# Reshaping a minibinder against a DUF982 protein

How does a small helical protein hold a surface that mixes oily and charged chemistry? The target, a DUF982 domain-containing protein from an unclassified Mesorhizobium, presents leucine, alanine and methionine side chains alongside arginine, lysine and glutamate. A binder has to cover the nonpolar parts while accommodating the charges.

Target sequence: MPITVVLNGETEEIGRVADAMDFLQRWPVDRRGPLYRTALKACGAAIAAQMSEEEAIAAFAGFARLTRVVVANDAFGVPANPEQFHKPLEK

Starting binder, 72 residues: SDLEDLIDFILTILRAPRNFLERQREKAEAAAEQGGDAEDEADEDLEWIIEVLKELLELLKMLWDELRRELQ

Structure prediction before any mutation:
């Protein structure tokens, strides 16, 4: 089940663990809190065959929802801005 | 809601270590029957689980903070 996310105004589809890892490596350094670390460890575990890919993608989806990067397609296909006022959950 | 999303995330992360430990138990039983040396892999797997558990504690702290806001 692919997930569409946005980072710095660019949308990406995350369908595989490799896609999620690539996205996480571009995640801003100052926002790398427990949500980020958990998602990264899940993806790494899937690469090491310690988790299923499906479990890792589900973990990434949770990270993406909590950090508000999931695309909400409410306004003519324009992705929702990930800069929301709710970012007090990290930092 | 943020609370629902955080609970779902924590539950997702909890399933993975449990499933992993069941798979390791099955591997250990098979290796014992064959007399093989599979213990080197187990050390790295245990470290992975410990790191995930450390992160789960931080996530539970975030969840507790959200619940406290509702009590006000």
């Amino acid at each position: 089940m692919p997930i569409t996310v946005v980072l710095n105004g660019e949308t990406e589809e995350i369908g595989r663990v490799a896609d999620a890892m690539d996205f996480l490596q571009r995640w801003p350094v100052d926002r790398r809190g427990p949500l980020y670390r958990t998602a990264l460890k899940a993806c790494g575990a899937a690469i090491a065959a310690q988790m299923s890919e499906e479990e890792a993608i589900a973990a990434f989806a949770g990270f993406a929802r909590l950090t508000r990067v999931v695309v909400a397609n409410d306004a003519f296909g324009v992705p929702a801005n990930p800069e929301q006022f709710h970012k007090p959950l990290e930092k | 809601s943020d609370l629902e999303d955080l609970i779902d995330f924590i539950l997702t992360i909890l399933r993975a270590p449990r499933n992993f430990l069941e798979r390791q138990r099955e591997k250990a039983e098979a290796a014992a029957e064959q007399g093989g040396d599979a213990e080197d892999e187990a050390d790295e797997d245990l470290e992975w689980i410990i790191e995930v558990l450390k992160e789960l504690l931080e996530l539970l702290k975030m969840l507790w903070d959200e619940l406290r806001r509702e009590l006000q």

All structures and binding effects here are computed, and only experiments could confirm them. Each round tests a replacement in the incumbent, the best design so far.

## Round 1: D2S

Problem: Binder Asp2, in the first helix, forms a salt bridge with target Arg68 and touches Leu89. Is the D2S variant predicted to bind more strongly?

Solution: No, it appears comparable. Serine only grazes target Leu66 and Arg68, so the salt bridge seems to contribute little. Asp2 stays.

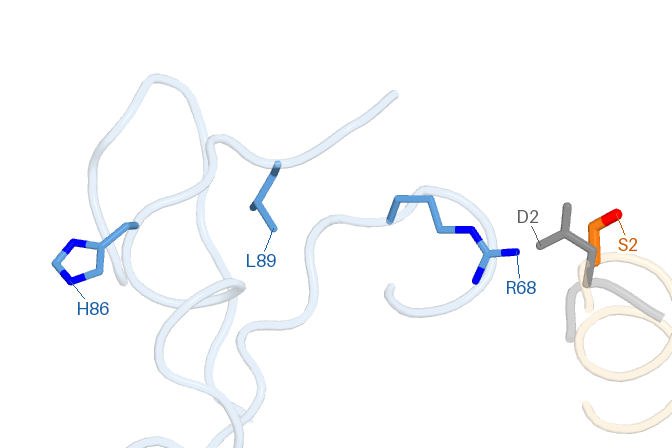
D2S near target Arg68, His86 and Leu89, with the old side chain gray, the new one orange and target residues blue. In every panel, a dashed line is a polar contact in that particular model; the text goes by what most predictions agree on, which may be fewer bonds.

## Round 2: V52F

Problem: Binder Val52, in the second helix, has no consistent contact with the target. How does the V52F variant compare with the incumbent?

Solution: It is predicted to bind about as well. Phenylalanine makes no lasting contact either, so its extra surface apparently goes unused. Val52 remains.

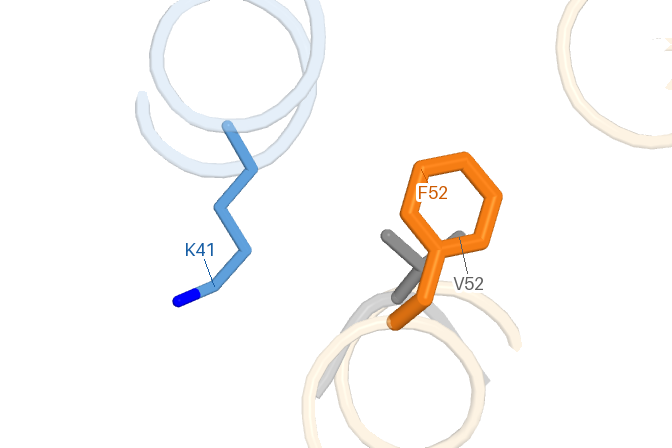
V52F beside target Lys41.

## Round 3: F20Y

Problem: Binder Phe20, in the first helix, rests against Gln50 in a target loop. Could F20Y give the binder a tighter hold?

Solution: Yes, the modelled hold is tighter, and this variant becomes the incumbent. Tyrosine keeps the Gln50 contact. Its hydroxyl may suit these polar surroundings, but no new hydrogen bond appears to explain the gain.

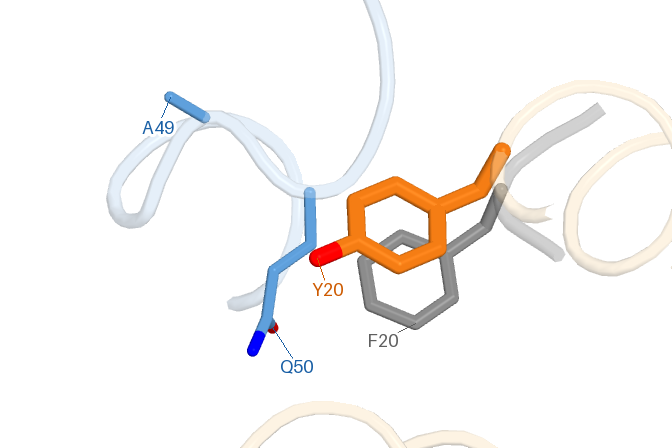
F20Y with target Ala49 and Gln50.

## Round 4: E58K

Problem: Binder Glu58, in the second helix, touches target Pro34. Would E58K strengthen the grip?

Solution: No, it weakens the predicted grip and is dropped. Lysine still touches Pro34 but brings a positive charge close to target Arg37, and repulsion is the likely cost. Binder Met62 also loses contact with target Leu35.

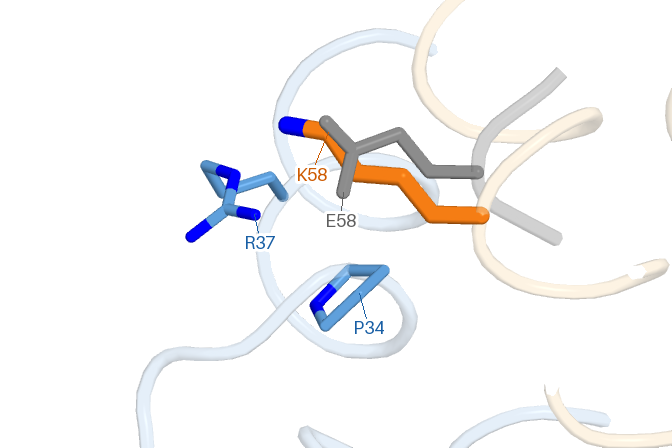
E58K with target Pro34 and Arg37.

## Round 5: L59N

Problem: Binder Leu59, in the second helix, lies against target Pro34 and Thr38. Does the L59N variant show enhanced affinity?

Solution: No, its computed affinity is greatly diminished, and Leu59 stays. The variant cannot be placed reliably on the target, so its contacts are unknown. A polar amide probably suits this largely nonpolar spot poorly, and may also unsettle the binder's helix.

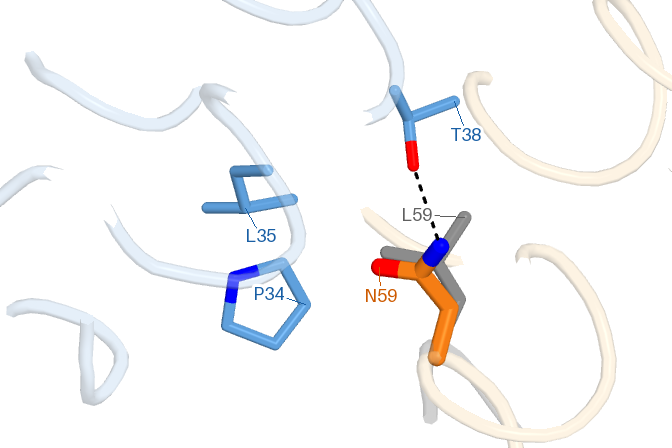
L59N with target Pro34, Leu35 and Thr38.

## Round 6: W48L

Problem: Binder Trp48, in the second helix, covers target Ala45, Gln50 and Met51. Does the binder bind better with W48L?

Solution: No, predicted binding is about the same, so the incumbent stands. Leucine reaches only Ala45, and binder Ala16 loses target Met51. Meanwhile, binder Arg15 gains a salt bridge to target Glu55, and binder Arg23 a hydrogen bond to target Gln50. These may offset the lost packing.

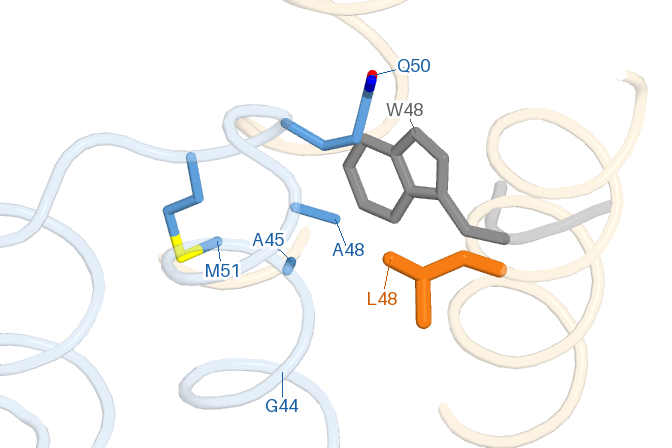
W48L among target Ala45, Gln50 and Met51.

## Round 7: W48F

Problem: Binder Trp48 still spans target Ala45, Gln50 and Met51. Is the W48F variant predicted to bind more strongly?

Solution: No, it appears comparable, and the incumbent is unchanged. Phenylalanine keeps Gln50 and Met51 but misses Ala45. Binder Glu55 gains a hydrogen bond to target Thr38 and a salt bridge to Lys41, while binder Leu59 loses Thr38. The gains and losses seem to balance.

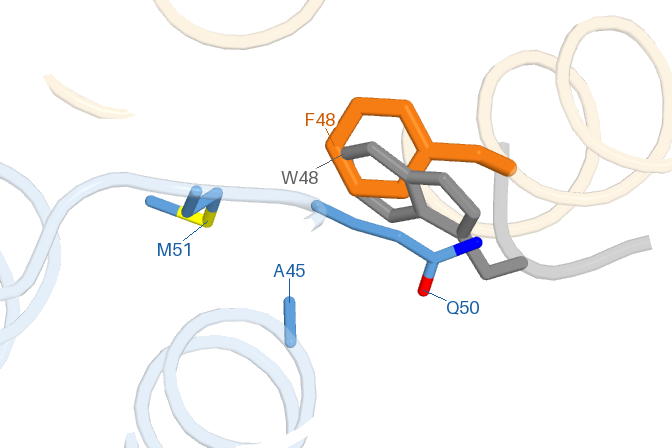
W48F with target Ala45, Gln50 and Met51.

## Round 8: E58T

Problem: Binder Glu58 sits against target Pro34. How does the E58T variant compare with the incumbent?

Solution: It is expected to bind much as the incumbent does, and Glu58 stays. Threonine preserves the Pro34 contact. Together with E58K, this suggests that a negative charge is optional here, while a positive one near target Arg37 is costly.

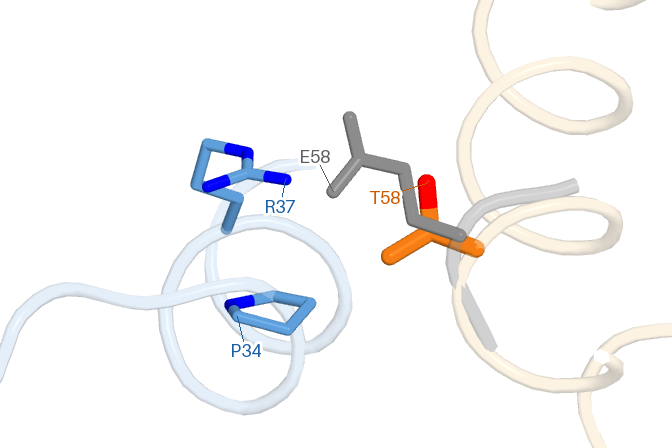
E58T with target Pro34 and Arg37.

## Round 9: E55L

Problem: Binder Glu55, in the second helix, lies along target Arg37 and Lys41 and forms a salt bridge with Arg37. Could E55L tighten the hold?

Solution: Yes, the predicted hold is tighter, and E55L is carried forward. Leucine touches both residues without the salt bridge. Arginine and lysine have long hydrocarbon stems, and covering them may be worth more than an ion pair that competes with water. Leucine also favors helices.

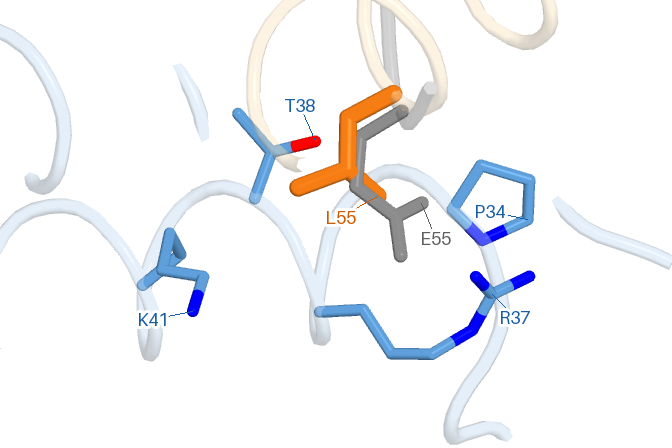
E55L with target Pro34, Arg37, Thr38 and Lys41.

## Round 10: M62S

Problem: Binder Met62, in the second helix, touches target Pro34, Leu35, Leu89 and Glu90. Would M62S strengthen the grip?

Solution: No, the modelled grip is far weaker, and Met62 stays. Serine gives up those contacts for a hydrogen bond to the backbone of target Lys91. Binder Ala16 and Leu59 pick up target Glu55 and Leu35, respectively, but this apparently cannot replace methionine's long nonpolar reach.

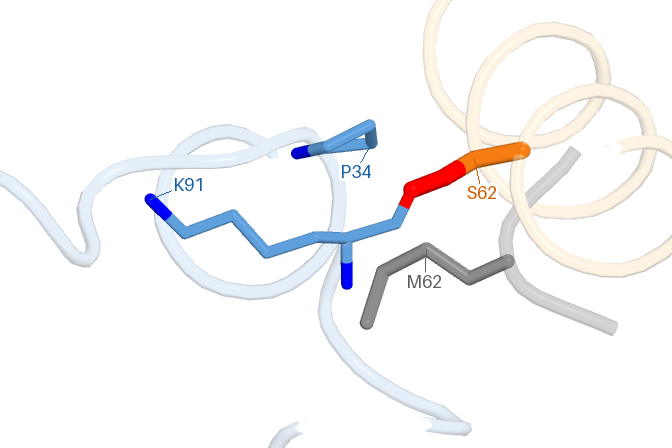
M62S with target Pro34 and Lys91, the old binder overlaid on the new pose.

## Round 11: W48F

Problem: In the incumbent, which now carries F20Y+E55L, binder Trp48 touches target Ala45, Gln50 and Met51 and hydrogen bonds to Gln50. Does W48F enhance affinity in this setting?

Solution: Yes, predicted affinity is enhanced, and W48F joins the incumbent. Phenylalanine loses the hydrogen bond but keeps the packing and adds target Lys41. Binder Glu66 gains contact with target Leu89, while binder Asp5 loses its salt bridge to target Arg65.

This replacement was neutral in round 7, and only E55L separates the two backgrounds. Leucine at binder position 55 may let the smaller ring settle better around target Lys41.

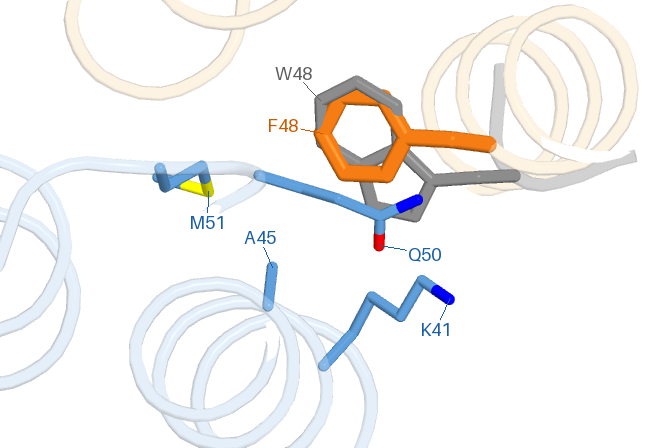
W48F with target Lys41, Ala45, Gln50 and Met51.

## Round 12: I13S

Problem: Binder Ile13, in the first helix, presses against target Thr38. Does the binder bind better with I13S?

Solution: No, computed binding is much worse, and Ile13 is retained. Serine only brushes target Thr38 and Ala59. Binder Leu55 gains target Pro34, but binder Asn19 and Arg23 lose their hydrogen bonds to target Glu55 and the Gln50 backbone, and binder Phe48 loses target Ala45. Isoleucine's bulk probably helps seat the surrounding interface.

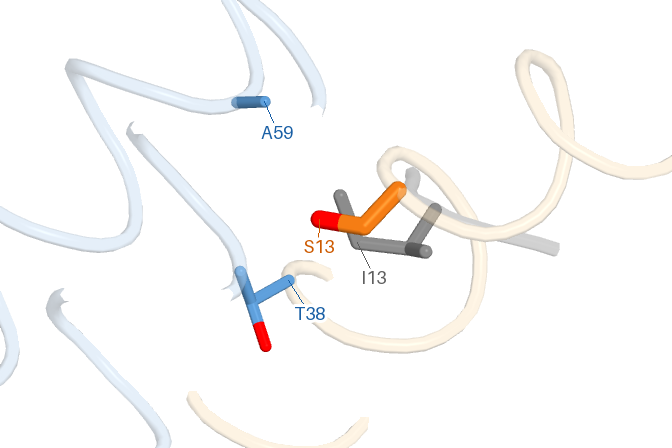
I13S with target Thr38 and Ala59.

## Round 13: L63V

Problem: Binder Leu63, in the second helix, makes no sustained contact with the target. Is the L63V variant predicted to bind more strongly?

Solution: No, it appears to bind more weakly and is set aside. Valine also stays clear of the target, while binder Glu66 loses target Leu89. The effect is probably indirect: valine is smaller and less suited to helices, so it may support the binder's fold less well.

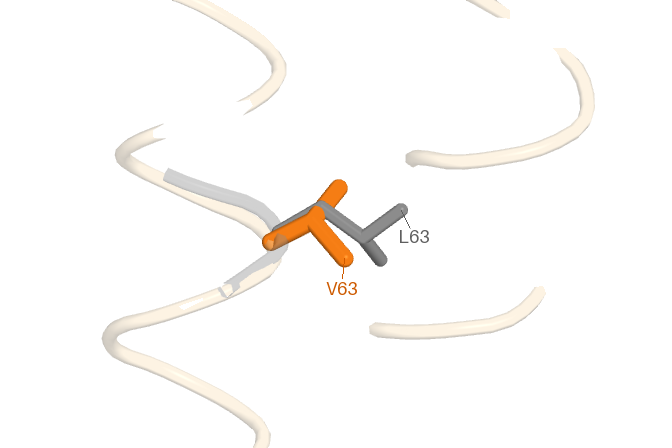
L63V, with no target residue close enough to draw.

## Round 14: A16R

Problem: Binder Ala16, in the first helix, nestles against target Met51. How does the A16R variant compare with the incumbent?

Solution: It is predicted to bind far more weakly, so Ala16 stays. Arginine touches target Ala42 and Met51, but binder Phe48 loses Met51 and binder Arg23 loses its hydrogen bond to the target Gln50 backbone. Binder Asp5 gains a salt bridge to target Arg68, and binder Leu59 touches target Thr38. Most likely the long, charged side chain crowds a snug spot and displaces its neighbors.

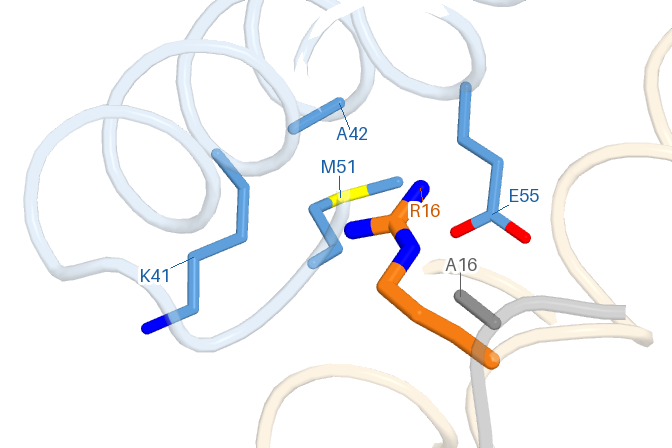
A16R with target Lys41, Ala42, Met51 and Glu55.

## Round 15: E51D

Problem: Binder Glu51, in the second helix, lies against target Lys41 and forms a salt bridge with it. Could E51D tighten the hold?

Solution: No, the modelled hold stays similar, and the incumbent remains. Aspartate keeps both the contact and the salt bridge, suggesting that the acid's length matters little.

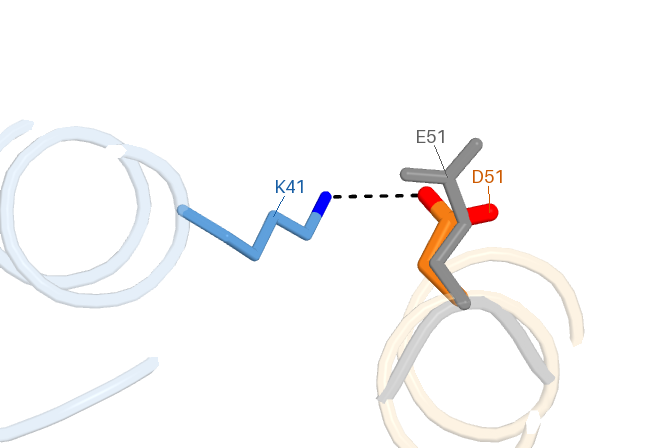
E51D with target Lys41.

## Round 16: E51L

Problem: Binder Glu51 still touches target Lys41 and pairs with its charge. Would E51L strengthen the grip?

Solution: Yes, it strengthens predicted binding, and the variant becomes the incumbent. Leucine keeps the Lys41 contact without the salt bridge. Binder Phe48 loses target Lys41 and Ala45, and binder Leu55 loses target Arg37, so the contacts alone do not explain the gain. As in round 9, nonpolar cover for the lysine stem may be worth more than charge pairing.

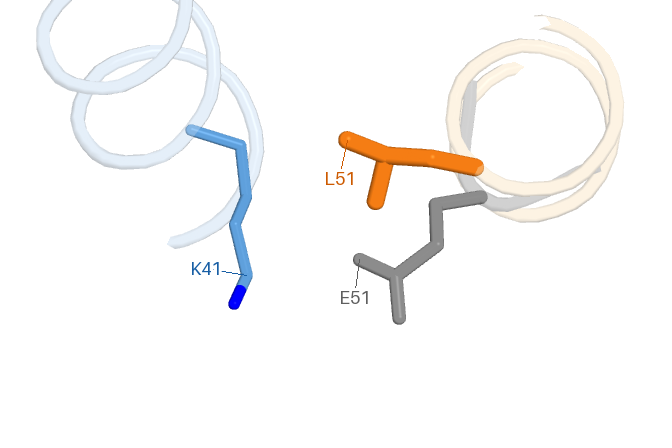
E51L with target Lys41.

## What this target wants

The best design overall carries F20Y+W48F+E51L+E55L. It is predicted to bind far better than the starting design, with a confidently modelled interface.

Final binder: SDLEDLIDFILTILRAPRNYLERQREKAEAAAEQGGDAEDEADEDLEFIILVLKLLLELLKMLWDELRRELQ

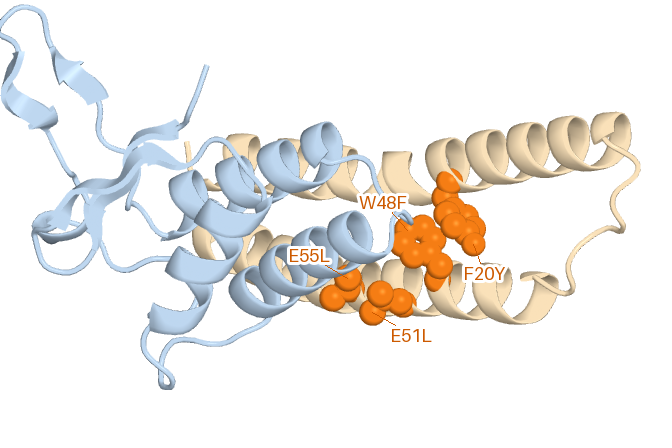
The final complex, with the target pale blue, the binder pale orange and side chains that differ from the start as orange spheres.

The predictions favor a nonpolar center. In the binder's first helix, Phe9, which no round tests, spans target Leu35, Thr38, Ala59, Gly62, Phe63 and Leu66. Binder position 13 favors a bulky hydrophobic side chain against target Thr38, and position 16 a small one against target Met51. In the second helix, binder Met62 supplies the reach to target Pro34, Leu35 and Leu89. Leucine is also favored at binder positions 59 and 63, although neither makes a steady target contact in the final model.

Around target Lys41, the predictions favor leucine over glutamate at binder positions 51 and 55. Beside target Gln50, they favor binder Tyr20 and, once Leu55 is present, Phe48. Binder Asn19 and Arg23 add polar links to target Glu55 and the Gln50 backbone, while the acids at binder positions 2 and 58 appear replaceable.

The predictions argue against small polar residues at binder positions 13, 59 and 62, a large charged residue at 16, valine at 63, and a positive charge at 58, next to target Arg37.